# Side-chain swaps in a nanobody against an S4 domain protein

A surface that mixes carboxylates with small hydrophobic patches poses an awkward chemical problem. A binder has to cover the nonpolar side chains without stripping water from the neighboring acids and leaving them unpaired. The site studied here is such a surface, formed by strands and loops of an RNA-binding S4 domain-containing protein from Bacillota. The sequence shown may be just one domain of that protein.

Target: MRIDKFLKDSRLVKRRTIAKQLCDAKKIAVNDKKVKAGAEVKLADIITIEYAKMVLKVEIVSLKIELSKALASTCYEEVARVIKEDKTYDA

Starting nanobody (VHH): QVQLVESGGGLVQPGGSLRLSCAASRSIFINMTYGWYRQAPGKERESVASHYSVGRTIYADSVKGRFTISRDNAKNTVYLQMNSLKPEDTAVYYCTTFDFVKGVRSWGQGTQVTVSS

Folding the sequences together gives this model.
Amino acid sequence: MRIDKFLKDSRLVKRRTIAKQLCDAKKIAVNDKKVKAGAEVKLADIITIEYAKMVLKVEIVSLKIELSKALASTCYEEVARVIKEDKTYDA
Amino acid sequence: QVQLVESGGGLVQPGGSLRLSCAASRSIFINMTYGWYRQAPGKERESVASHYSVGRTIYADSVKGRFTISRDNAKNTVYLQMNSLKPEDTAVYYCTTFDFVKGVRSWGQGTQVTVSS
């Protein structure tokens, strides 16, 4: 399964175009290696996603992703979450 | 890379118990996860139990309350205690670790668990 499809279908990102933008910005890693949107993912892969205010690590526990919003997240388990520091300027 | 060897599989009656062992070739460091996956005949491999850093332990819904993952640091061994076994638990069980420093996943060769009806 392509990483961009996985990110969209699992609802870790809202749209496939956003998943591609994150990959192009080097904000998506598979097993700690930065990837392009077309990279393949498999069961037990560790996905790192850098959002605007946090970094999330998940393990893929199923490639059979539930279609419903409520169940889509059952395809992964959260491994770690780190809140990013605020870099706001006071000037 | 860590070498992993599973043992403790076998034939057991429904309702019975087994403890699987996974011997690691060296110490499992603080920046490693460890867990168990299983694969039944004709099915895809699935997650069973995982232990993540800072003490997060996650179980598949189908095994919650029946299975317990643990580790013995002195023996470099990971365990899966399986209680109240059901025929649907029949599978080859695989131990796995992920090293966050090296970005490397390691797998054992698997051990067969058979729960006869």

All structures and outcomes here are model-based predictions, and none has been checked by experiment. Residues are numbered sequentially along each chain, without an antibody numbering scheme.

In the starting complex, the nanobody's CDR2 lies by the target's Glu59, Glu77, Glu78 and Val79, while CDR3 reaches Asn31, Ala44, Ile46, Lys57, Glu59 and Val79. Framework residues also take part, around the target's Leu43, Ala44, Glu59 and Val61. Each variant is built on and compared with the parent sequence, meaning the best design up to that point.

## F100R

F100R is predicted to be strongly deleterious. In the parent sequence, Phe100 of CDR3 rests against the target's Lys57 and Val79, whereas the variant has no reliable placement on the target. Arginine probably covers the valine poorly, and it brings a positive charge close to a lysine.

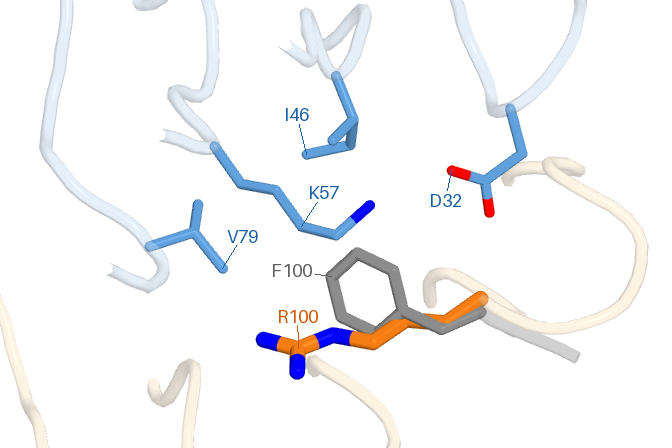
F100R overlaid on the parent pose near Asp32, Ile46, Lys57 and Val79, with the old side chain in gray, the new one in orange and target residues in blue. In every panel, a dashed line is a polar contact in that particular model; the description keeps to bonds found in a majority of the models.

## Y52K/F98Y

The Y52K/F98Y variant scores far below the parent sequence. Tyr52 in CDR2 lies across the target's Glu59, Glu77 and Val79, and Phe98 in CDR3 sits against its Asn31 and Ile46. Lysine might seem a natural partner for two glutamates, but it gives up a broad ring, while the swap at 98 keeps its ring and adds a hydroxyl. The resulting complex is too uncertain to separate the two effects.

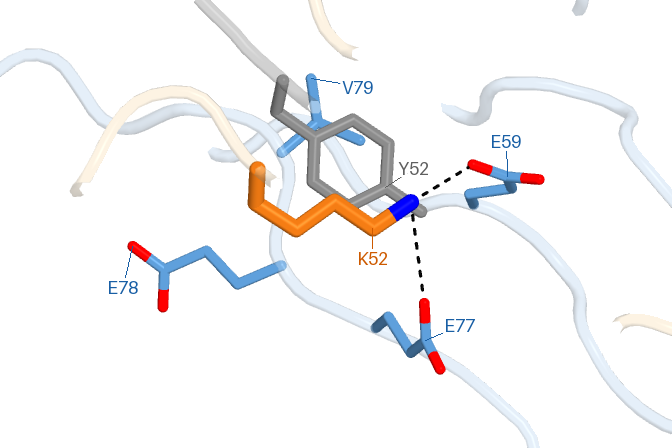
Y52K with the target's Glu59, Glu77, Glu78 and Val79.

## F98Y/R105I

Pairing F98Y with R105I gives a large predicted loss. Arg105 of CDR3 forms a salt bridge with the target's Glu59, and it both touches Ala44 and hydrogen-bonds to that residue's backbone. Isoleucine can make neither polar interaction, which is a plausible reason that no convincing complex emerges. With position 98 also changed, that remains an inference.

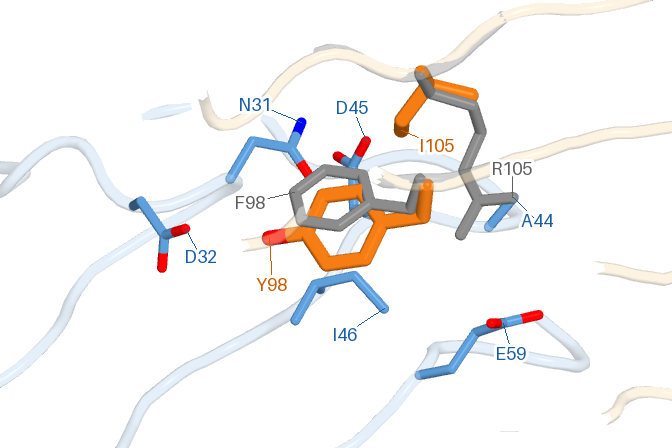
F98Y/R105I superimposed on the parent pose, beside the target's Asn31, Asp32, Ala44, Ile46 and Glu59.

## Y52N/I58P

For Y52N/I58P, the predicted effect is strongly negative. Both CDR2 residues originally contact the target's Glu77, and Tyr52 extends to Glu59 and Val79 as well. Asparagine has a much shorter reach than tyrosine, and proline removes a backbone NH and restricts the chain. Either could account for the variant's poorly defined pose.

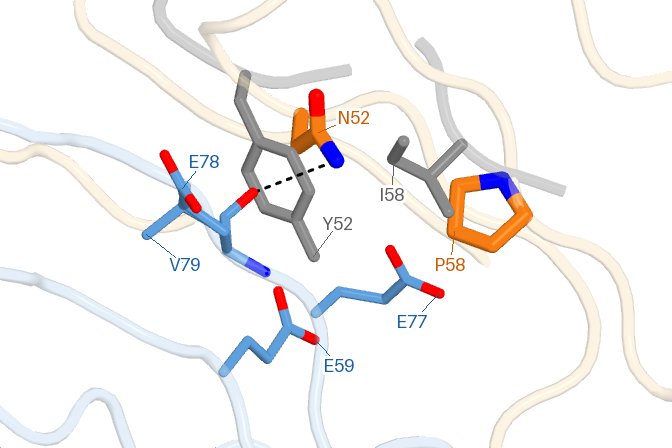
Y52N/I58P near the target's Glu59, Glu77, Glu78 and Val79.

## S50F

S50F scores far below the parent sequence. Ser50 in CDR2 only grazes the target's Glu59, so there is little direct contact to lose, yet the model can no longer dock the nanobody with confidence. The likelier trouble is what has been added: a rigid, nonpolar ring beside a carboxylate for which it has no hydrogen-bond donor.

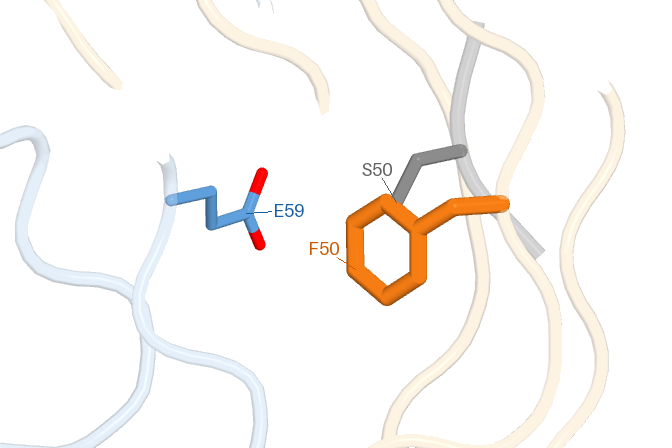
S50F next to the target's Glu59.

## R56T/G103R

Together, R56T and G103R are predicted to be highly deleterious. Arg56 in CDR2 hydrogen-bonds to the backbone of the target's Glu78, and Gly103 in CDR3 just brushes Asn31 and Asp32. Threonine may be too short to keep the bond, and arginine may crowd a spot where there was no side chain. Without a dependable structure for the variant, neither swap can be singled out.

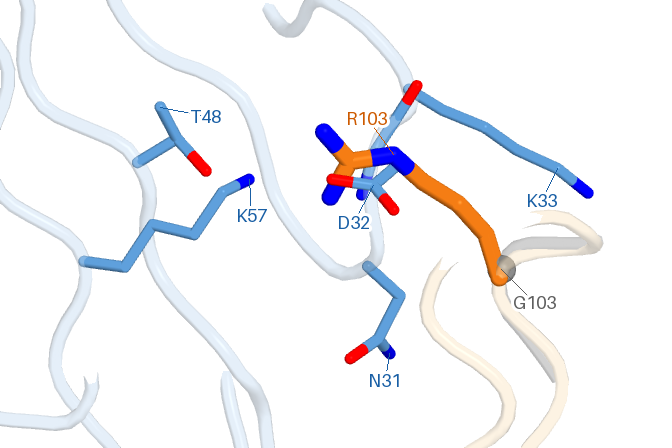
G103R laid over the parent pose, among the target's Asn31, Asp32, Lys33, Thr48 and Lys57.

## F98S

A large predicted loss follows F98S. The binder's Phe98 covers the target's Asn31 and Ile46, and once it becomes serine the binding arrangement is unresolved. A small polar side chain presumably leaves Ile46 uncovered, suggesting that the ring is an important part of CDR3's hold on the site.

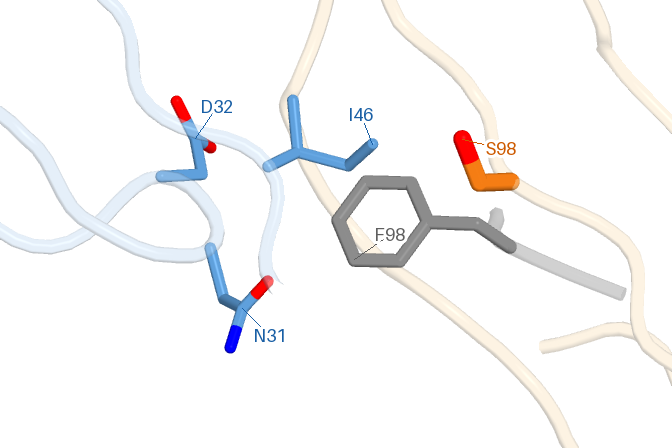
F98S with the target's Asn31, Asp32 and Ile46.

## S50Q

S50Q is predicted to be strongly beneficial. Where Ser50 skims only the target's Glu59, Gln50 lightly touches both Glu59 and Glu77, and the binder's Tyr52 gains a hydrogen bond to Glu77.

Such light contacts do not fully explain so large a gain. A flexible amide may suit this acidic spot and help position Tyr52. Since phenylalanine has the opposite effect, added bulk alone is not the explanation. S50Q enters the parent sequence.

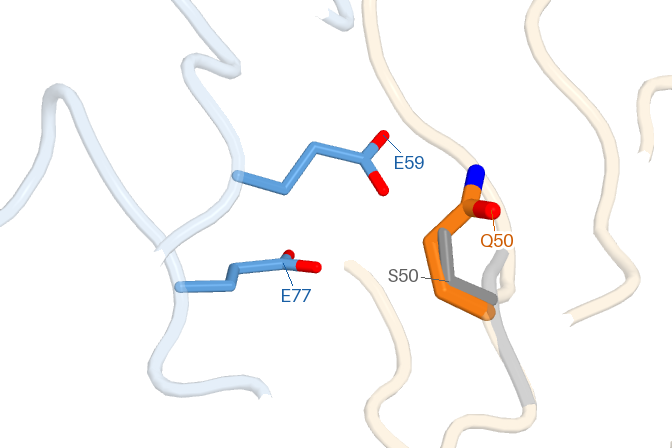
S50Q beside the target's Glu59 and Glu77.

## Y52K

Made alone on the new parent sequence, Y52K has a strongly negative predicted effect. Tyr52 here hydrogen-bonds to the target's Glu59 and Glu77 while lying against both and against Val79. The lysine variant yields no trustworthy complex. Complementary charge apparently cannot replace a side chain that offers both a flat surface and a well-placed hydroxyl.

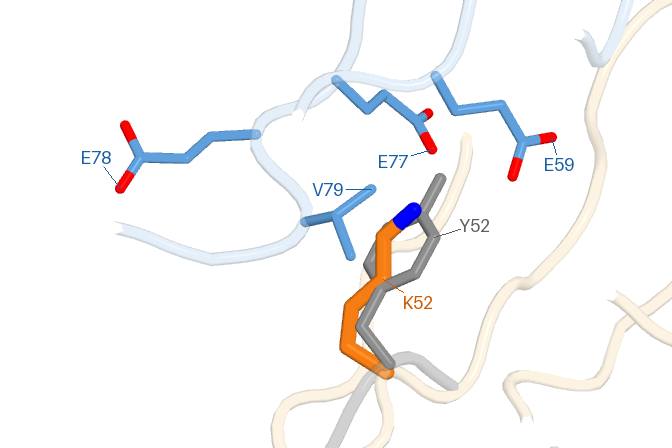
Y52K placed on the parent pose, with the target's Glu59, Glu77, Glu78 and Val79.

## Y52N/F100V

Y52N/F100V scores well below the parent sequence, a large drop. In that parent, the binder's Tyr52 and Phe100 both contact the target's Val79, and Tyr52 also bonds to the flanking Glu59 and Glu77. Shrinking both rings probably uncovers the valine, although the variant's placement is too doubtful to confirm this or to apportion the loss.

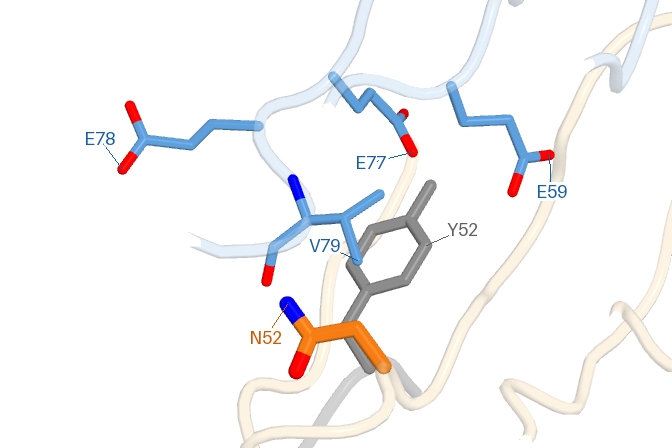
Y52N overlaid on the parent pose near the target's Glu59, Glu77, Glu78 and Val79.

## I58V/F98M

The combination I58V/F98M produces a large predicted loss. Valine trims one carbon from the CDR2 side chain that meets the target's Glu77. Methionine keeps position 98 hydrophobic, but it replaces the flat ring over the target's Asn31 and Ile46 with a flexible chain. That looks like the greater chemical change, though this pair, which finds no clear pose, cannot establish the cause by itself.

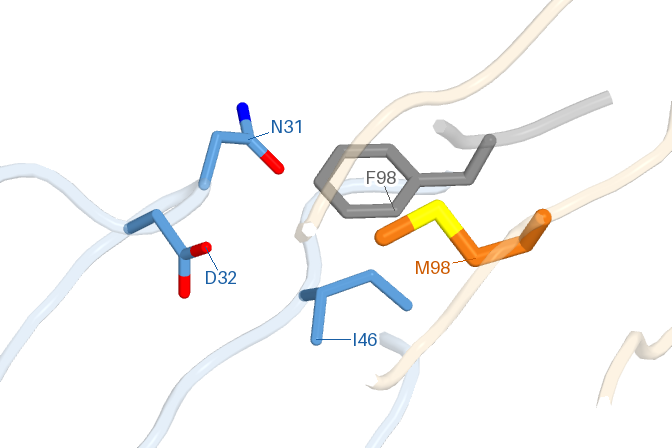
F98M with the target's Asn31, Asp32 and Ile46.

## G103Q

G103Q is predicted to be severely deleterious. The binder's Gly103 makes only marginal contact with the target's Asn31 and Asp32, and glutamine leaves the complex ill-defined despite being a reasonable hydrogen-bond partner for both. There may be no room for a side chain, or CDR3 may need a backbone conformation that favors glycine. Both readings also fit the earlier variant containing G103R.

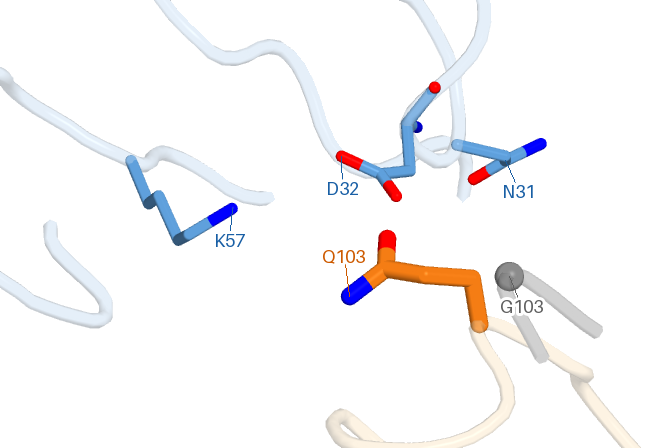
G103Q near the target's Asn31, Asp32 and Lys57.

## I58D/R105K

With I58D/R105K, the predicted effect is large and negative. Aspartate puts a negative charge where Ile58 leans on the target's Glu77, inviting repulsion. Lysine keeps the charge of Arg105 but lacks the branched guanidinium group, so it may struggle to engage the target's Glu59 and Ala44 backbone at once. The model offers no secure pose that could distinguish these explanations.

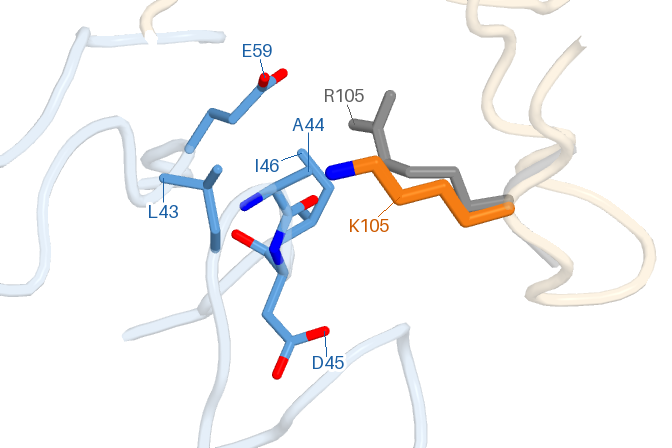
R105K superimposed on the parent pose, by the target's Leu43, Ala44, Asp45, Ile46 and Glu59.

## I58P/F98L

I58P/F98L scores far below the parent sequence. The contacts at stake are those of the binder's Ile58 with the target's Glu77, and of Phe98 with Asn31 and Ile46. Proline could distort CDR2, while branched leucine may fit poorly where a flat ring sat. Both swaps retain nonpolar character, yet the nanobody's position becomes uncertain, which suggests that hydrophobicity alone is not enough.

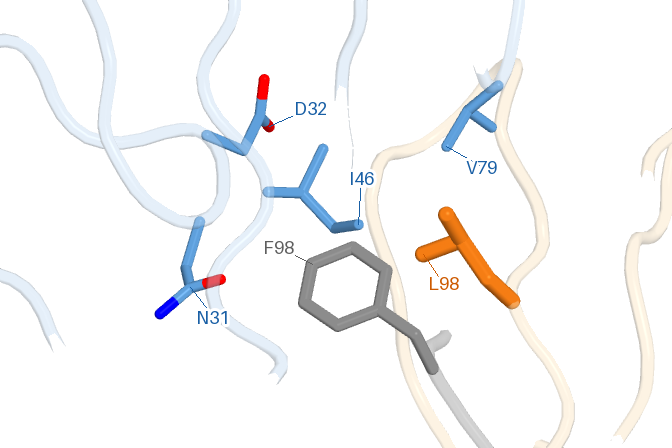
F98L with the target's Asn31, Asp32, Ile46 and Val79.

## I58V/F98Y

I58V/F98Y gives a predicted gain. Val58 still rests on the target's Glu77. Tyr98 preserves the ring contacts with the target's Asn31 and Ile46, and it adds hydrogen bonds to the Asn31 backbone and to Asp32. Elsewhere, the binder's Tyr52 loses its hydrogen bond to Glu77.

The new bonds are an appealing explanation, but neither swap is tested alone. I58V/F98M differs from this variant only at 98, so tyrosine is clearly preferred to methionine there. The earlier losses with F98Y may reflect its partner swaps or the absence of Gln50. Both I58V and F98Y are carried into the parent sequence.

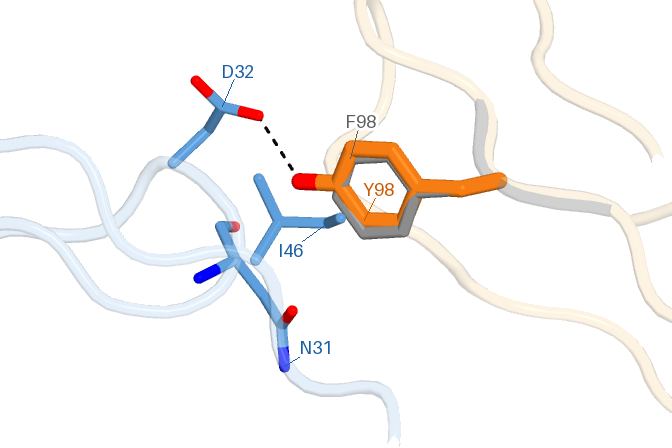
F98Y beside the target's Asn31, Asp32 and Ile46.

## Y52N/R105Y

Y52N/R105Y is predicted to be strongly deleterious. The binder's Tyr52 hydrogen-bonds to the target's Glu59 and Arg105 forms a salt bridge with it, so this variant alters two partners of the same carboxylate. Asparagine is short and tyrosine is uncharged, and the contacts with the target's Val79 and Ala44 are also at risk. No credible complex remains to show which matters more.

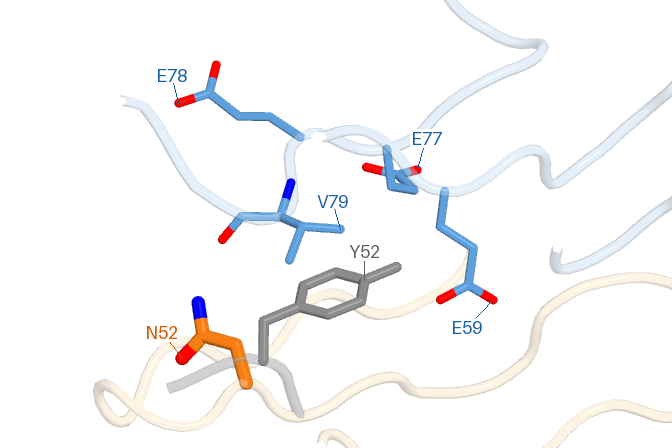
Y52N laid over the parent pose, with the target's Glu59, Glu77, Glu78 and Val79.

## Y98G

The predicted loss from Y98G is large. Glycine removes both the ring that covers the target's Asn31 and Ile46 and the hydroxyl available to the Asn31 backbone and Asp32. It may also loosen CDR3. The model settles on no clear arrangement, echoing the result with serine at this position.

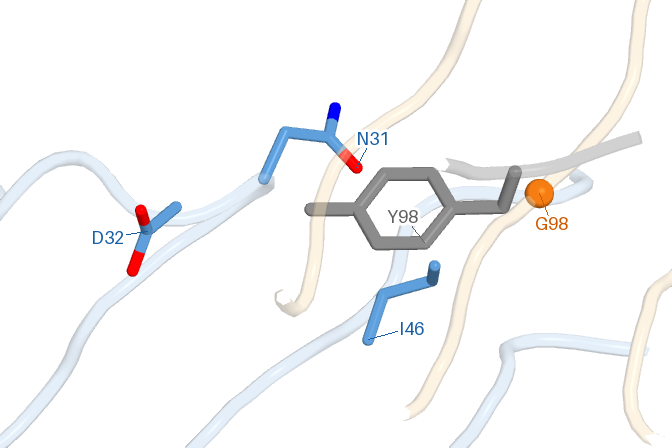
Y98G near the target's Asn31, Asp32 and Ile46.

## Y52T

Y52T scores far below the parent sequence. Tyr52 spans the target's Glu59, Glu77 and Val79 and hydrogen-bonds to Glu59, while the threonine variant cannot be positioned reliably. Threonine keeps a hydroxyl but holds it close to the backbone, so the reach and surface of the ring appear to be what it lacks.

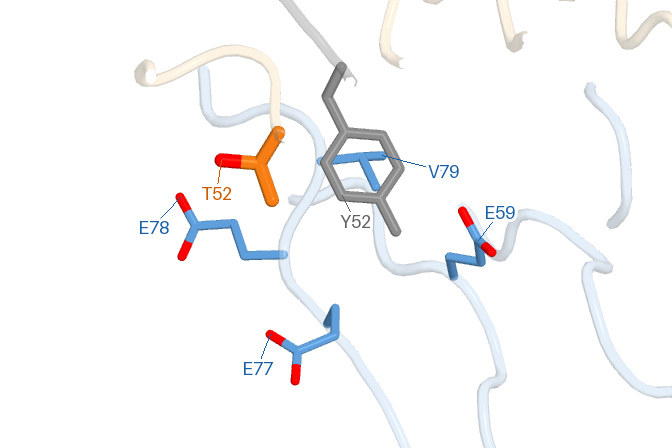
Y52T with the target's Glu59, Glu77, Glu78 and Val79.

## The resulting nanobody

The best design overall is S50Q/I58V/F98Y. It scores far above the starting nanobody, and its interface is modelled with confidence.

Final sequence: QVQLVESGGGLVQPGGSLRLSCAASRSIFINMTYGWYRQAPGKERESVAQHYSVGRTVYADSVKGRFTISRDNAKNTVYLQMNSLKPEDTAVYYCTTYDFVKGVRSWGQGTQVTVSS

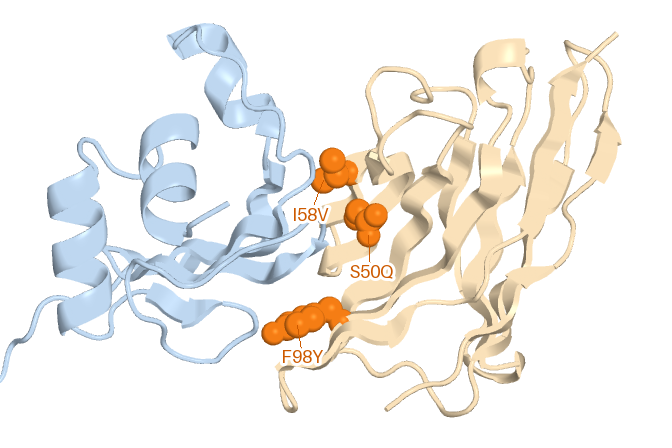
The whole final complex, with the target in pale blue, the nanobody in pale orange and the side chains that differ from the start as orange spheres.

## What the predictions favor at this site

The predictions favor aromatic side chains over the target's hydrophobic patches, with polar groups for the acids alongside. On the binder, that means Tyr52 across the target's Glu59, Glu77 and Val79, and Phe100 against Lys57 and Val79. Position 98 calls for a ring over the target's Asn31 and Ile46, and tyrosine there also bonds to the Asn31 backbone and Asp32. Near the target's glutamates, binder position 50 prefers glutamine to serine or phenylalanine, and position 58 accommodates isoleucine or valine.

The binder's Arg105 links the target's Glu59 and Ala44, and Arg56 bonds to the backbone of Glu78. Both seem worth keeping, although they are only ever swapped alongside other residues. In the framework, Tyr37 hydrogen-bonds to the target's Glu59 and Ile60 backbone, and together with Arg45, Ser47 and Trp107 it covers Leu43, Ala44 and Val61. These framework contacts are modelled but never varied.

The predictions argue against giving up the ring at binder position 52, 98 or 100, even for a positive charge on this acidic surface. They also disfavor phenylalanine at 50 and, less directly, proline or aspartate at 58. Position 103 is best left as glycine, even though it hardly meets the target.